Recognition of an acidic and hydrophobic helical surface by a nanobody

A surface that mixes carboxylates with hydrophobic side chains poses a chemical problem: a binder must cover the nonpolar groups without depriving the charges of water or a polar partner. The target here, a retrotransposon gag domain-containing protein from Austropuccinia psidii MF-1 (possibly one domain of it), presented such a surface, mostly on helices. All structures and outcomes below were computed, and none was tested experimentally.

Target: MDIQNESLSSEKEALKQLPEPSSWPKFSRTGEYDHMELIDYIYGLFIYVPSISDYWITARLNKAFKGHASIWYTKMKQIHGRRNWPWWKSEIIKEDSKGTWI

Starting nanobody: QVQLQESGGGLVQAGGSLRLSCAASGNISRIYPMGWYRQAPGKEREFVAAITRFGRTRYADSVKGRFTISRDNAKNTVYLQMNSLKPEDTAVYYCASDFGEYWGQGTQVTVSS

Predicted structure:
């Protein structure tokens, strides 16, 4: 099904166009879905629904992680609180370069 | 320095085609979405198309089905294939990275009737 490229009139209508967060691909570092593909998927949500708030996506970002990466995400959110997507993108890149994700 | 350089603009008759290119150089991150925007005289700059590093795309309704955005990551270049051009497509077309954090100089597209 092609991603709809129409002008959107409200955030509610825009949100119906996104995949349910529970269905988002989940990154765990172990497998072919790597951190760059995770970042690309999140950017895909933003370009698909340009009216969507940064917070709507970042508040649900836990749905994009599993395994040790989910543990890392939970600790980072607990320590740093609410952060925007550019911050999370930067931290994802940093953590992958360390090779730890623990 | 980061530079985005557009090429491929020109004059074309209605119904014709053009292919725009945007070459990125400098420190620009290849992870950023890339896109095309356009601005007609007296109008605000408007979104045309965007593409992520791995090929997820979006188009403005006015160009859907006629324009195709594509990306060559090895060359760090984004393309806009414009088919079935209309006089209403006349504008300066701008390449942008990361939702307009970085802009090119623009290339003129003029569609005559």
């Amino acid at each position: 099904m092609d991603i709809q490229n129409e002008s959107l009139s409200s955030e509610k209508e825009a949100l119906k166009q996104l995949p349910e967060p529970s269905s988002w691909p989940k990154f765990s570092r172990t497998g072919e879905y790597d951190h760059m593909e995770l970042i690309d998927y999140i950017y895909g949500l933003f370009i698909y629904v340009p009216s969507i708030s940064d917070y709507w996506i970042t508040a649900r970002l836990n749905k994009a992680f599993k395994g040790h990466a989910s543990i890392w995400y939970t600790k980072m959110k607990q320590i740093h609180g609410r952060r925007n997507w550019p911050w999370w993108k930067s931290e994802i890149i940093k953590e992958d370069s360390k090779g730890t994700w623990i | 320095q980061v530079q985005l350089q557009e090429s491929g603009g020109g004059l074309v008759q209605a119904g014709g085609s053009l292919r725009l290119s945007c070459a990125a150089s400098g420190n620009i991150s290849r992870i950023y979405p890339m896109g095309w925007y356009r601005q007609a005289p007296g109008k605000e700059r408007e979104f045309v198309a965007a593409i992520t590093r791995f090929g997820r795309t979006r188009y403005a309704d006015s160009v859907k089905g006629r324009f195709t955005i594509s990306r060559d990551n090895a060359k760090n270049t984004v393309y806009l294939q414009m088919n079935s051009l209309k006089p209403e497509d006349t504008a300066v077309y701008y390449c942008a990275s990361d939702f307009g954090e970085y802009w090119g100089q623009g290339t003129q597209v003029t569609v005559s009737s």

Positions are numbered sequentially along each chain, not by an antibody scheme. All mutations were in the nanobody, and each variant was compared with the parent sequence, the best design up to that point.

(1) The first variant changed F to H at position 54 in CDR2. The phenylalanine lay against target M36, E37 and D40, and its backbone hydrogen-bonded to D40. The calculation strongly disfavored the mutation. No reliable binding mode emerged, perhaps because a polar imidazole covers methionine and the aliphatic parts of the acids poorly.

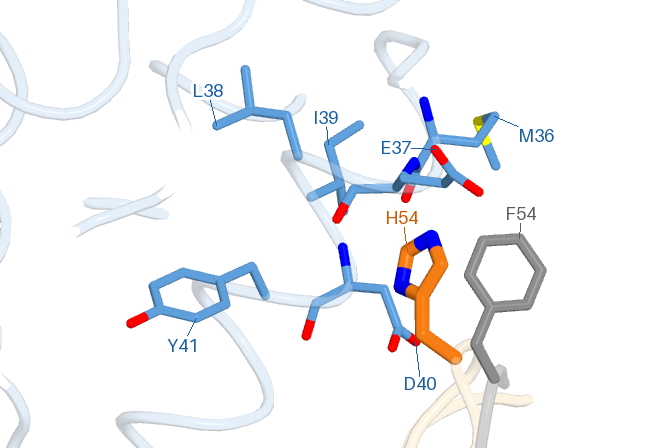
F to H at position 54 near target M36, E37 and D40, with the old side chain gray, the new one orange and target residues blue. Throughout, dashed lines are the polar contacts of just the one model drawn; the text counts only contacts that most of the models share.

(2) In CDR2, T to N at position 52 replaced a residue that hydrogen-bonded to target D40 and touched Y43 and I47. This variant ranked far lower and could not be placed with confidence. Threonine offers a hydroxyl and a methyl on one carbon, a combination that the longer amide probably could not reproduce.

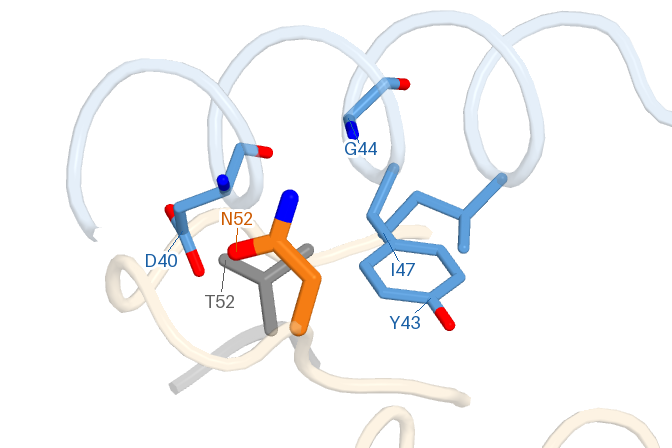
T to N at position 52, beside target D40, Y43 and I47.

(3) R to S at position 30 altered a CDR1 residue with no persistent target contact. The calculation favored it, and it became the parent sequence. Serine made no lasting contact either, although nanobody R53 now reached target M36. The benefit may have come indirectly, through the loop's conformation.

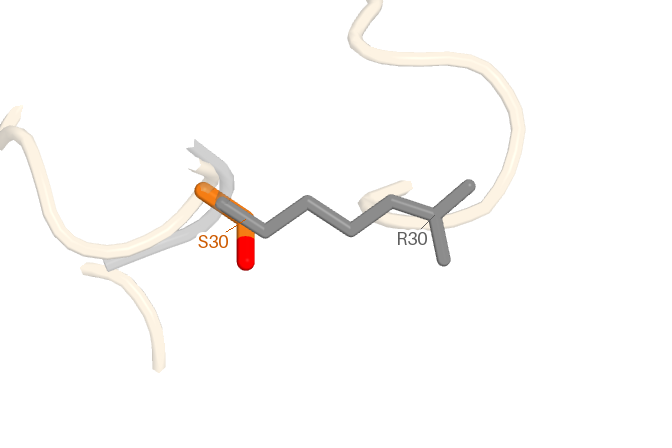
R to S at position 30, with no target residue near enough to draw.

(4) F to W at position 54 enlarged the ring that met target M36, E37 and D40. The variant ranked much lower. Tryptophan kept those contacts and the backbone hydrogen bond, while nanobody R53 lost M36. The contacts hardly explain so large a penalty, though the indole may have been too bulky.

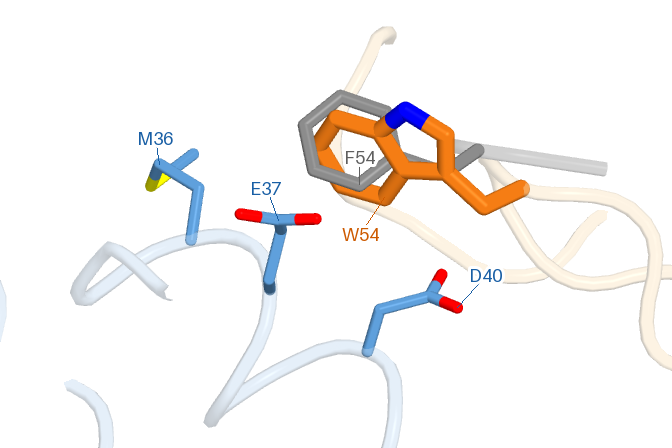
F to W at position 54, facing target M36, E37 and D40.

(5) The CDR1 mutation Y to V at position 32 replaced a ring that only grazed target Y43 and K89. It ranked higher and joined S30 in the parent sequence. Valine grazed the same pair, so the contacts left the gain unexplained. Nanobody R53 again lost target M36, which suggests that this contact mattered little.

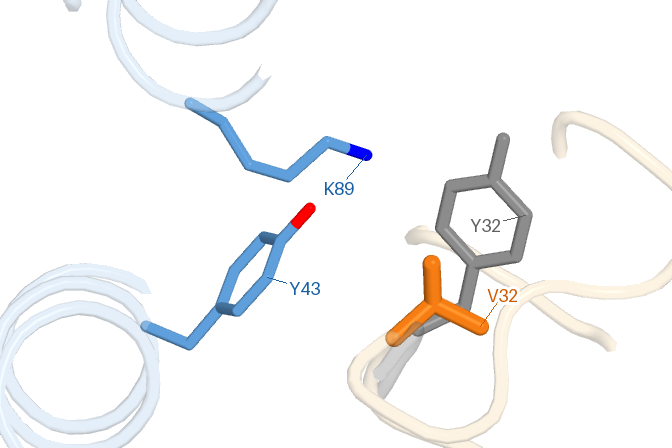
Y to V at position 32, near target Y43 and K89.

(6) One variant combined I to L at position 31, F to W at position 54 and R to S at position 56. On the target, the isoleucine touched M36, I39 and Y43, the phenylalanine covered M36, E37 and D40, and the arginine formed a salt bridge with D40 and leaned on Y41. The set was heavily disfavored and gave no dependable pose. Tryptophan had already been costly alone, and losing the salt bridge may have added to the damage.

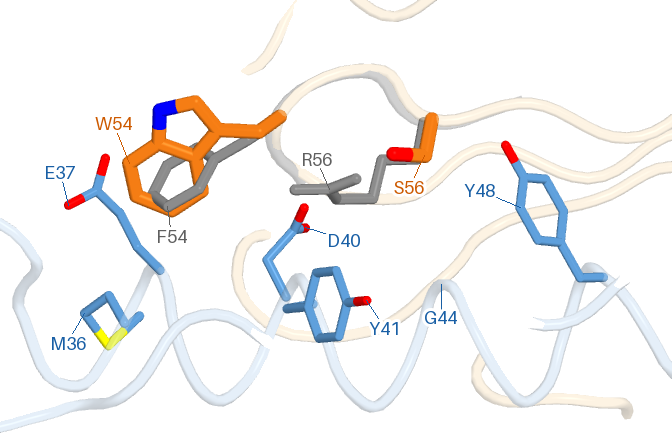
F to W at position 54 and R to S at position 56, around target M36, D40 and Y41.

(7) In CDR3, D to P at position 98 removed an aspartate that just brushed target Y43. The variant ranked lower. Proline picked up a contact with target I3, but its ring restricts the backbone and may have strained the loop carrying nanobody F99.

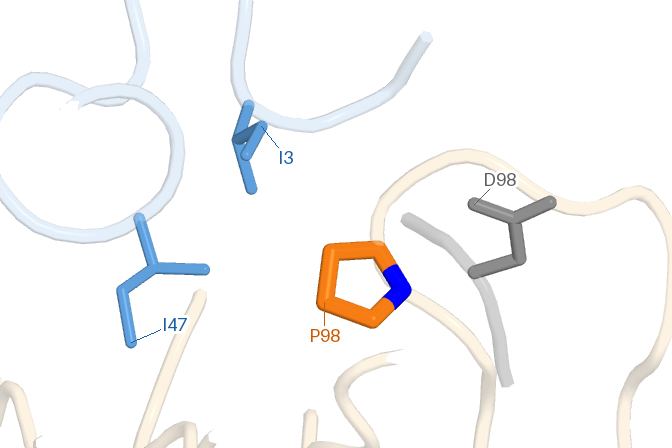
D to P at position 98, with target I3 and I47.

(8) A to I at position 50, R to M at position 58 and F to W at position 99 were made together. All three original residues touched target I47; the arginine also met Y48, and the phenylalanine Y43 and F46. The calculation disfavored this variant by a wide margin and found no convincing complex. Crowding around I47 is plausible, but no single mutation could be blamed.

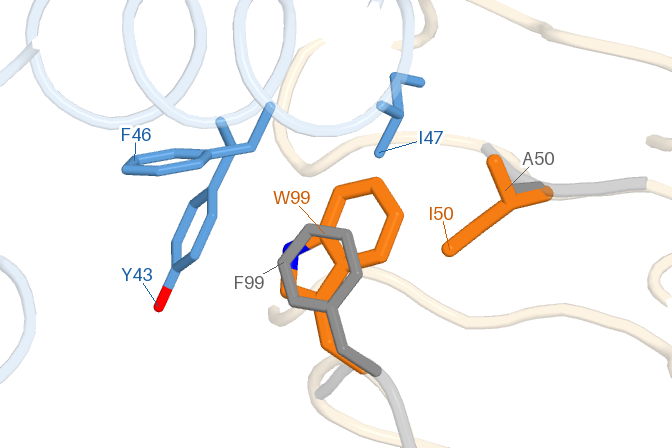
A to I at position 50 and F to W at position 99, by target Y43, F46 and I47.

(9) V replaced R at position 56, where the arginine paired with target D40 and rested on Y41. The ranking fell steeply. Valine only skimmed target G44 and I47. Nanobody V32 and D98 gained contacts with target Y43, and D98 formed a salt bridge with K89, but these apparently could not make up for the arginine's charge and reach.

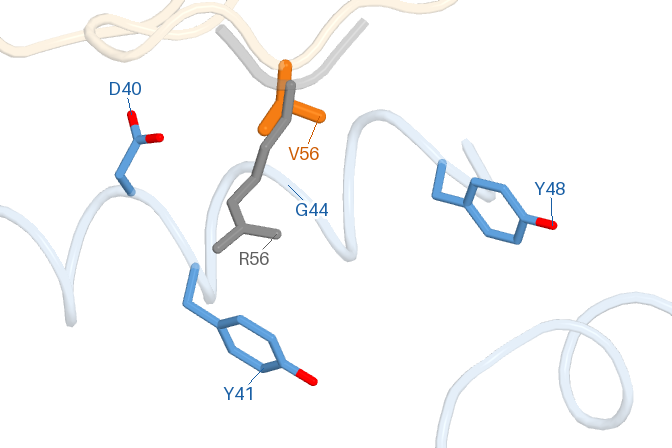
R to V at position 56, near target D40, Y41 and G44.

(10) I to K at position 31 put a charge where isoleucine had met target M36, I39 and Y43. The calculation sharply disfavored it. Of those partners lysine kept only M36, although nanobody R58 gained a hydrogen bond to the backbone of target I47. An ammonium group was probably ill suited to this nonpolar patch.

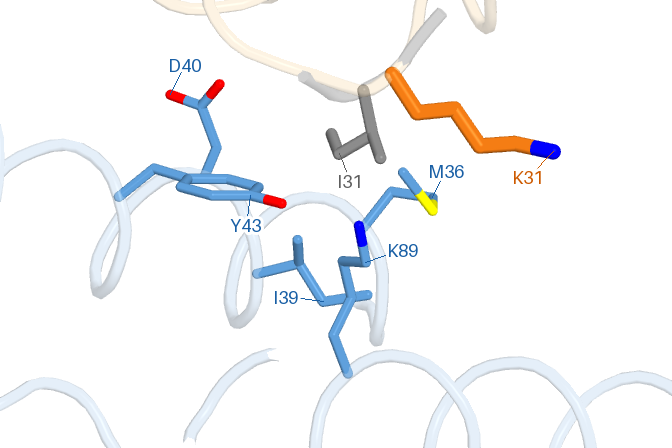
I to K at position 31, beside target M36, I39 and Y43.

(11) R to N at position 56 exchanged the partner of target D40 and Y41 for a neutral amide. This variant ranked far below the parent sequence. Asparagine barely reached target D40, G44 and I47. Nanobody P33 and A50 lost target I47, and R58 lost Y48, while D98 gained bonds to Y43 and K89. Polarity alone seemed no substitute for a long cationic side chain.

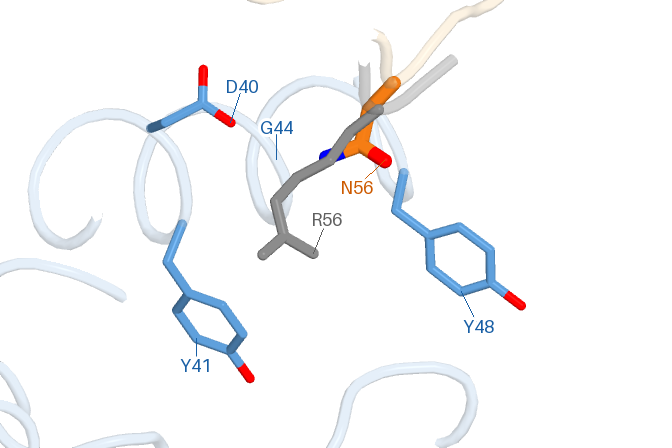
R to N at position 56, with target D40, Y41 and G44.

(12) The CDR2 mutation R to I at position 58 shortened a side chain lying along target I47 and Y48. It ranked much lower, with no trustworthy pose. Although its neighbors were hydrophobic, this position may have needed a flexible chain with a polar tip, which branched isoleucine lacks.

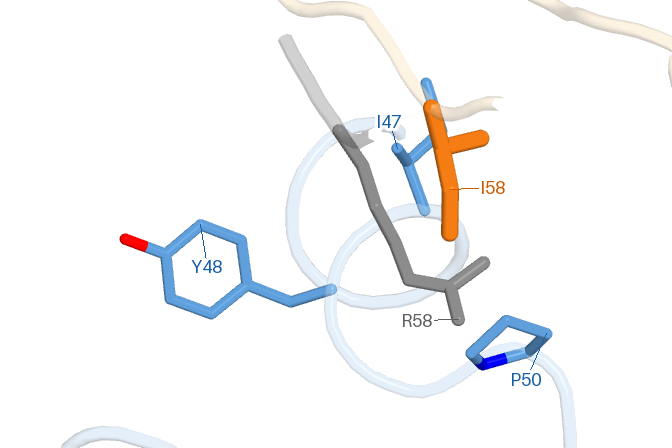
R to I at position 58, by target I47, Y48 and P50.

(13) T to V at position 52 accompanied F to K at position 54 and F to L at position 99. The threonine had bonded to target D40, while the rings covered M36, E37 and D40 and, at position 99, Y43, F46 and I47. The calculation disfavored the combination. The pose shifted: valine and lysine touched D40 without hydrogen bonds, lysine lost M36, and leucine lost I47. Nanobody I31 also left target M36 and I39. New contacts from nanobody S30 and V32 apparently did not offset these losses, whose separate costs were unknown.

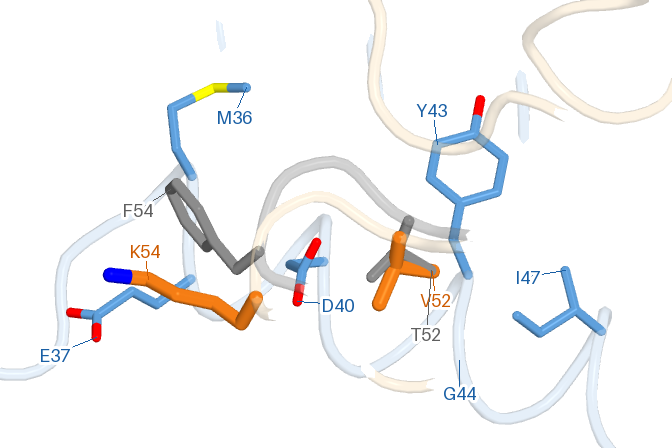
T to V at position 52 and F to K at position 54, around target E37, D40 and Y43.

(14) Another variant carried R to F at position 53, D to S at position 98 and F to G at position 99. The arginine's backbone bonded to target D40, the aspartate grazed Y43, and the phenylalanine covered Y43, F46 and I47. It ranked lower. The backbone bond survived, but neither new CDR3 residue held a contact. Removing the ring at position 99 was a likely cause, though it was not tested alone.

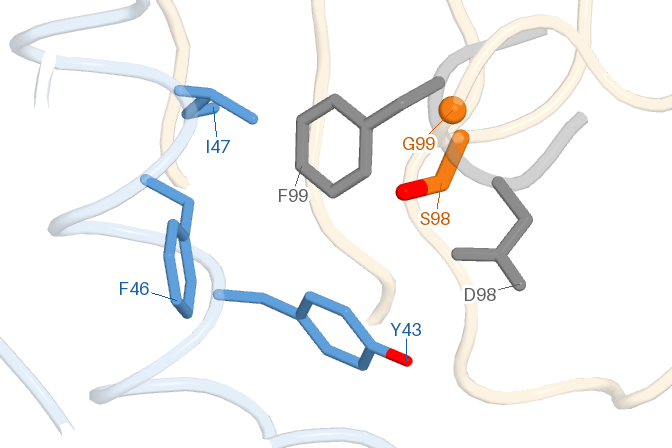
D to S at position 98 and F to G at position 99, near target Y43, F46 and I47.

(15) I to L at position 31 moved the branch point of the side chain touching target M36, I39 and Y43. The ranking was essentially unchanged, and the parent sequence was retained. Leucine kept M36 and I39 and traded Y43 for I93, suggesting that hydrophobic character mattered more than exact shape.

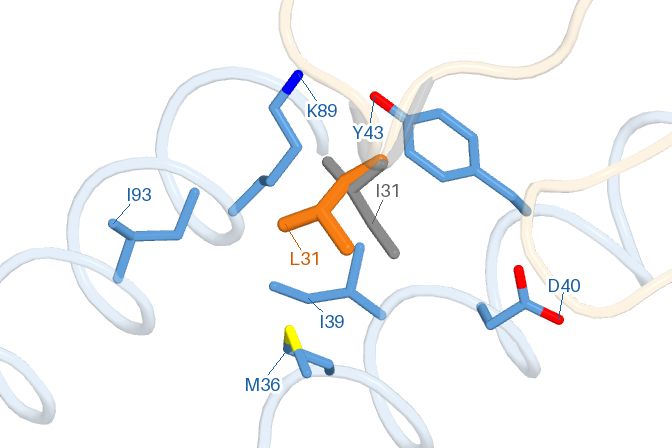
I to L at position 31, among target M36, I39, Y43 and I93.

(16) A to L at position 50 enlarged a small contact with target I47. The calculation had no clear preference, so alanine stayed. Leucine still touched I47, but nanobody F99 lost target F46, and the two effects may have canceled.

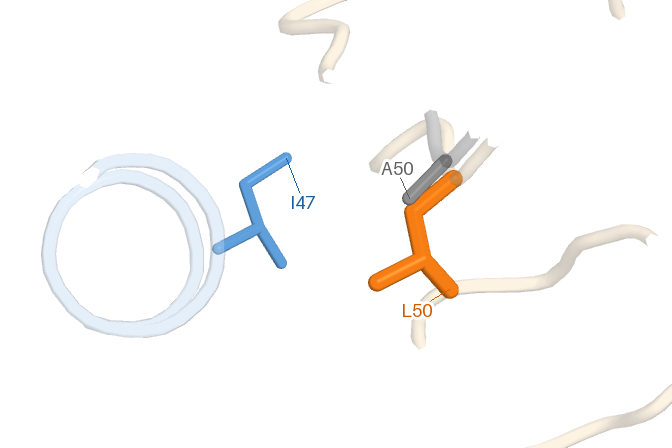
A to L at position 50, against target I47.

(17) Three adjacent mutations were R to G at position 56, T to S at position 57 and R to W at position 58. The first arginine engaged target D40 and Y41, the threonine skimmed I47, and the second arginine met I47 and Y48. The variant was strongly disfavored, and its placement was uncertain. Losing the salt bridge could have sufficed, judging from the single mutations at position 56.

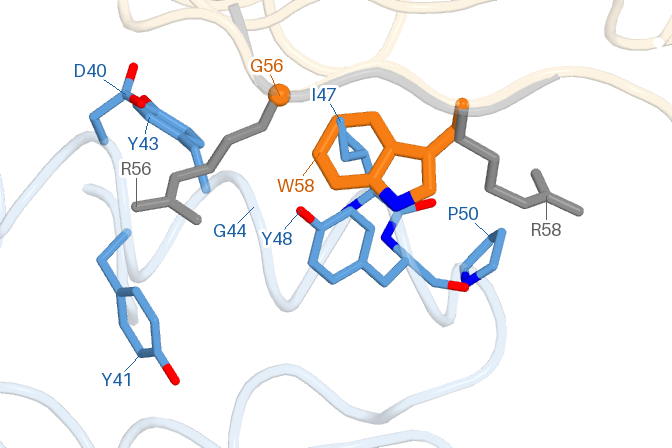
R to G at position 56 and R to W at position 58, along target D40, Y41, I47 and Y48.

(18) R to Q at position 58 removed the charge from the residue beside target I47 and Y48. It ranked about level with the parent sequence and was not adopted. Glutamine kept I47 and hydrogen-bonded to the Y48 backbone; nanobody D98 gained a salt bridge with target K89, while P33 lost I47. Given the isoleucine result, a flexible, polar-tipped chain seemed more important here than charge.

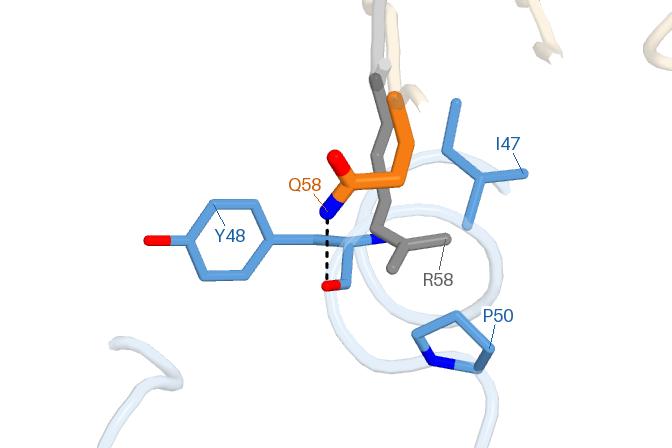
R to Q at position 58, near target I47, Y48 and P50.

(19) I to Y at position 31 was combined with R to E at position 53 and F to L at position 54. The isoleucine had touched target M36, I39 and Y43, both CDR2 backbones bonded to D40, and the phenylalanine covered M36, E37 and D40. The calculation favored this variant, which became the parent sequence. Tyrosine lay on M36, I39 and I93, leucine preserved the phenylalanine's contacts, and both backbone bonds remained. Nanobody S30 gained a backbone hydrogen bond with target K89. Better nonpolar fit may have helped, but no mutation could be credited individually.

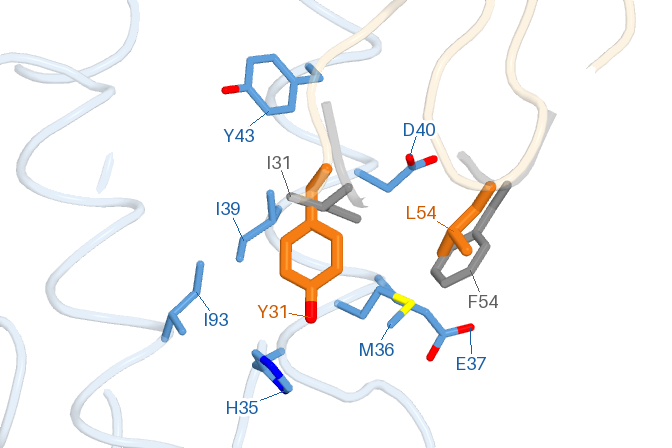
I to Y at position 31 and F to L at position 54, around target M36, I39, D40 and I93.

Variant 19 was the best design overall. Carrying S30, Y31, V32, E53 and L54, it ranked far above the starting nanobody and had a confidently predicted interface.

Final nanobody: QVQLQESGGGLVQAGGSLRLSCAASGNISSYVPMGWYRQAPGKEREFVAAITELGRTRYADSVKGRFTISRDNAKNTVYLQMNSLKPEDTAVYYCASDFGEYWGQGTQVTVSS

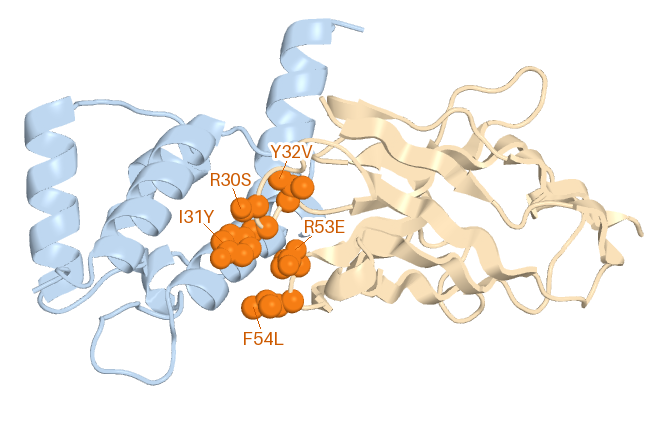
The final complex, with the target pale blue, the nanobody pale orange and side chains that differ from the start as orange spheres.

The predictions favored a binder organized around target D40, with a salt bridge from nanobody R56, a hydrogen bond from T52, and backbone bonds from positions 53 and 54. The side chain at position 53 could vary, whereas position 54 suited a nonpolar residue of moderate size, such as leucine or phenylalanine, over target M36 and E37.

On either side, they favored nonpolar cover: a hydrophobic or aromatic residue at position 31 for target M36 and I39, and nanobody P33, A50 and F99 around target I47, with F99 also reaching Y43 and F46. Position 58 suited arginine or glutamine, and smaller residues were preferred at peripheral positions 30 and 32. The calculations argued against short neutral residues at position 56, asparagine at 52, histidine or tryptophan at 54, lysine at 31, isoleucine at 58 and proline at 98.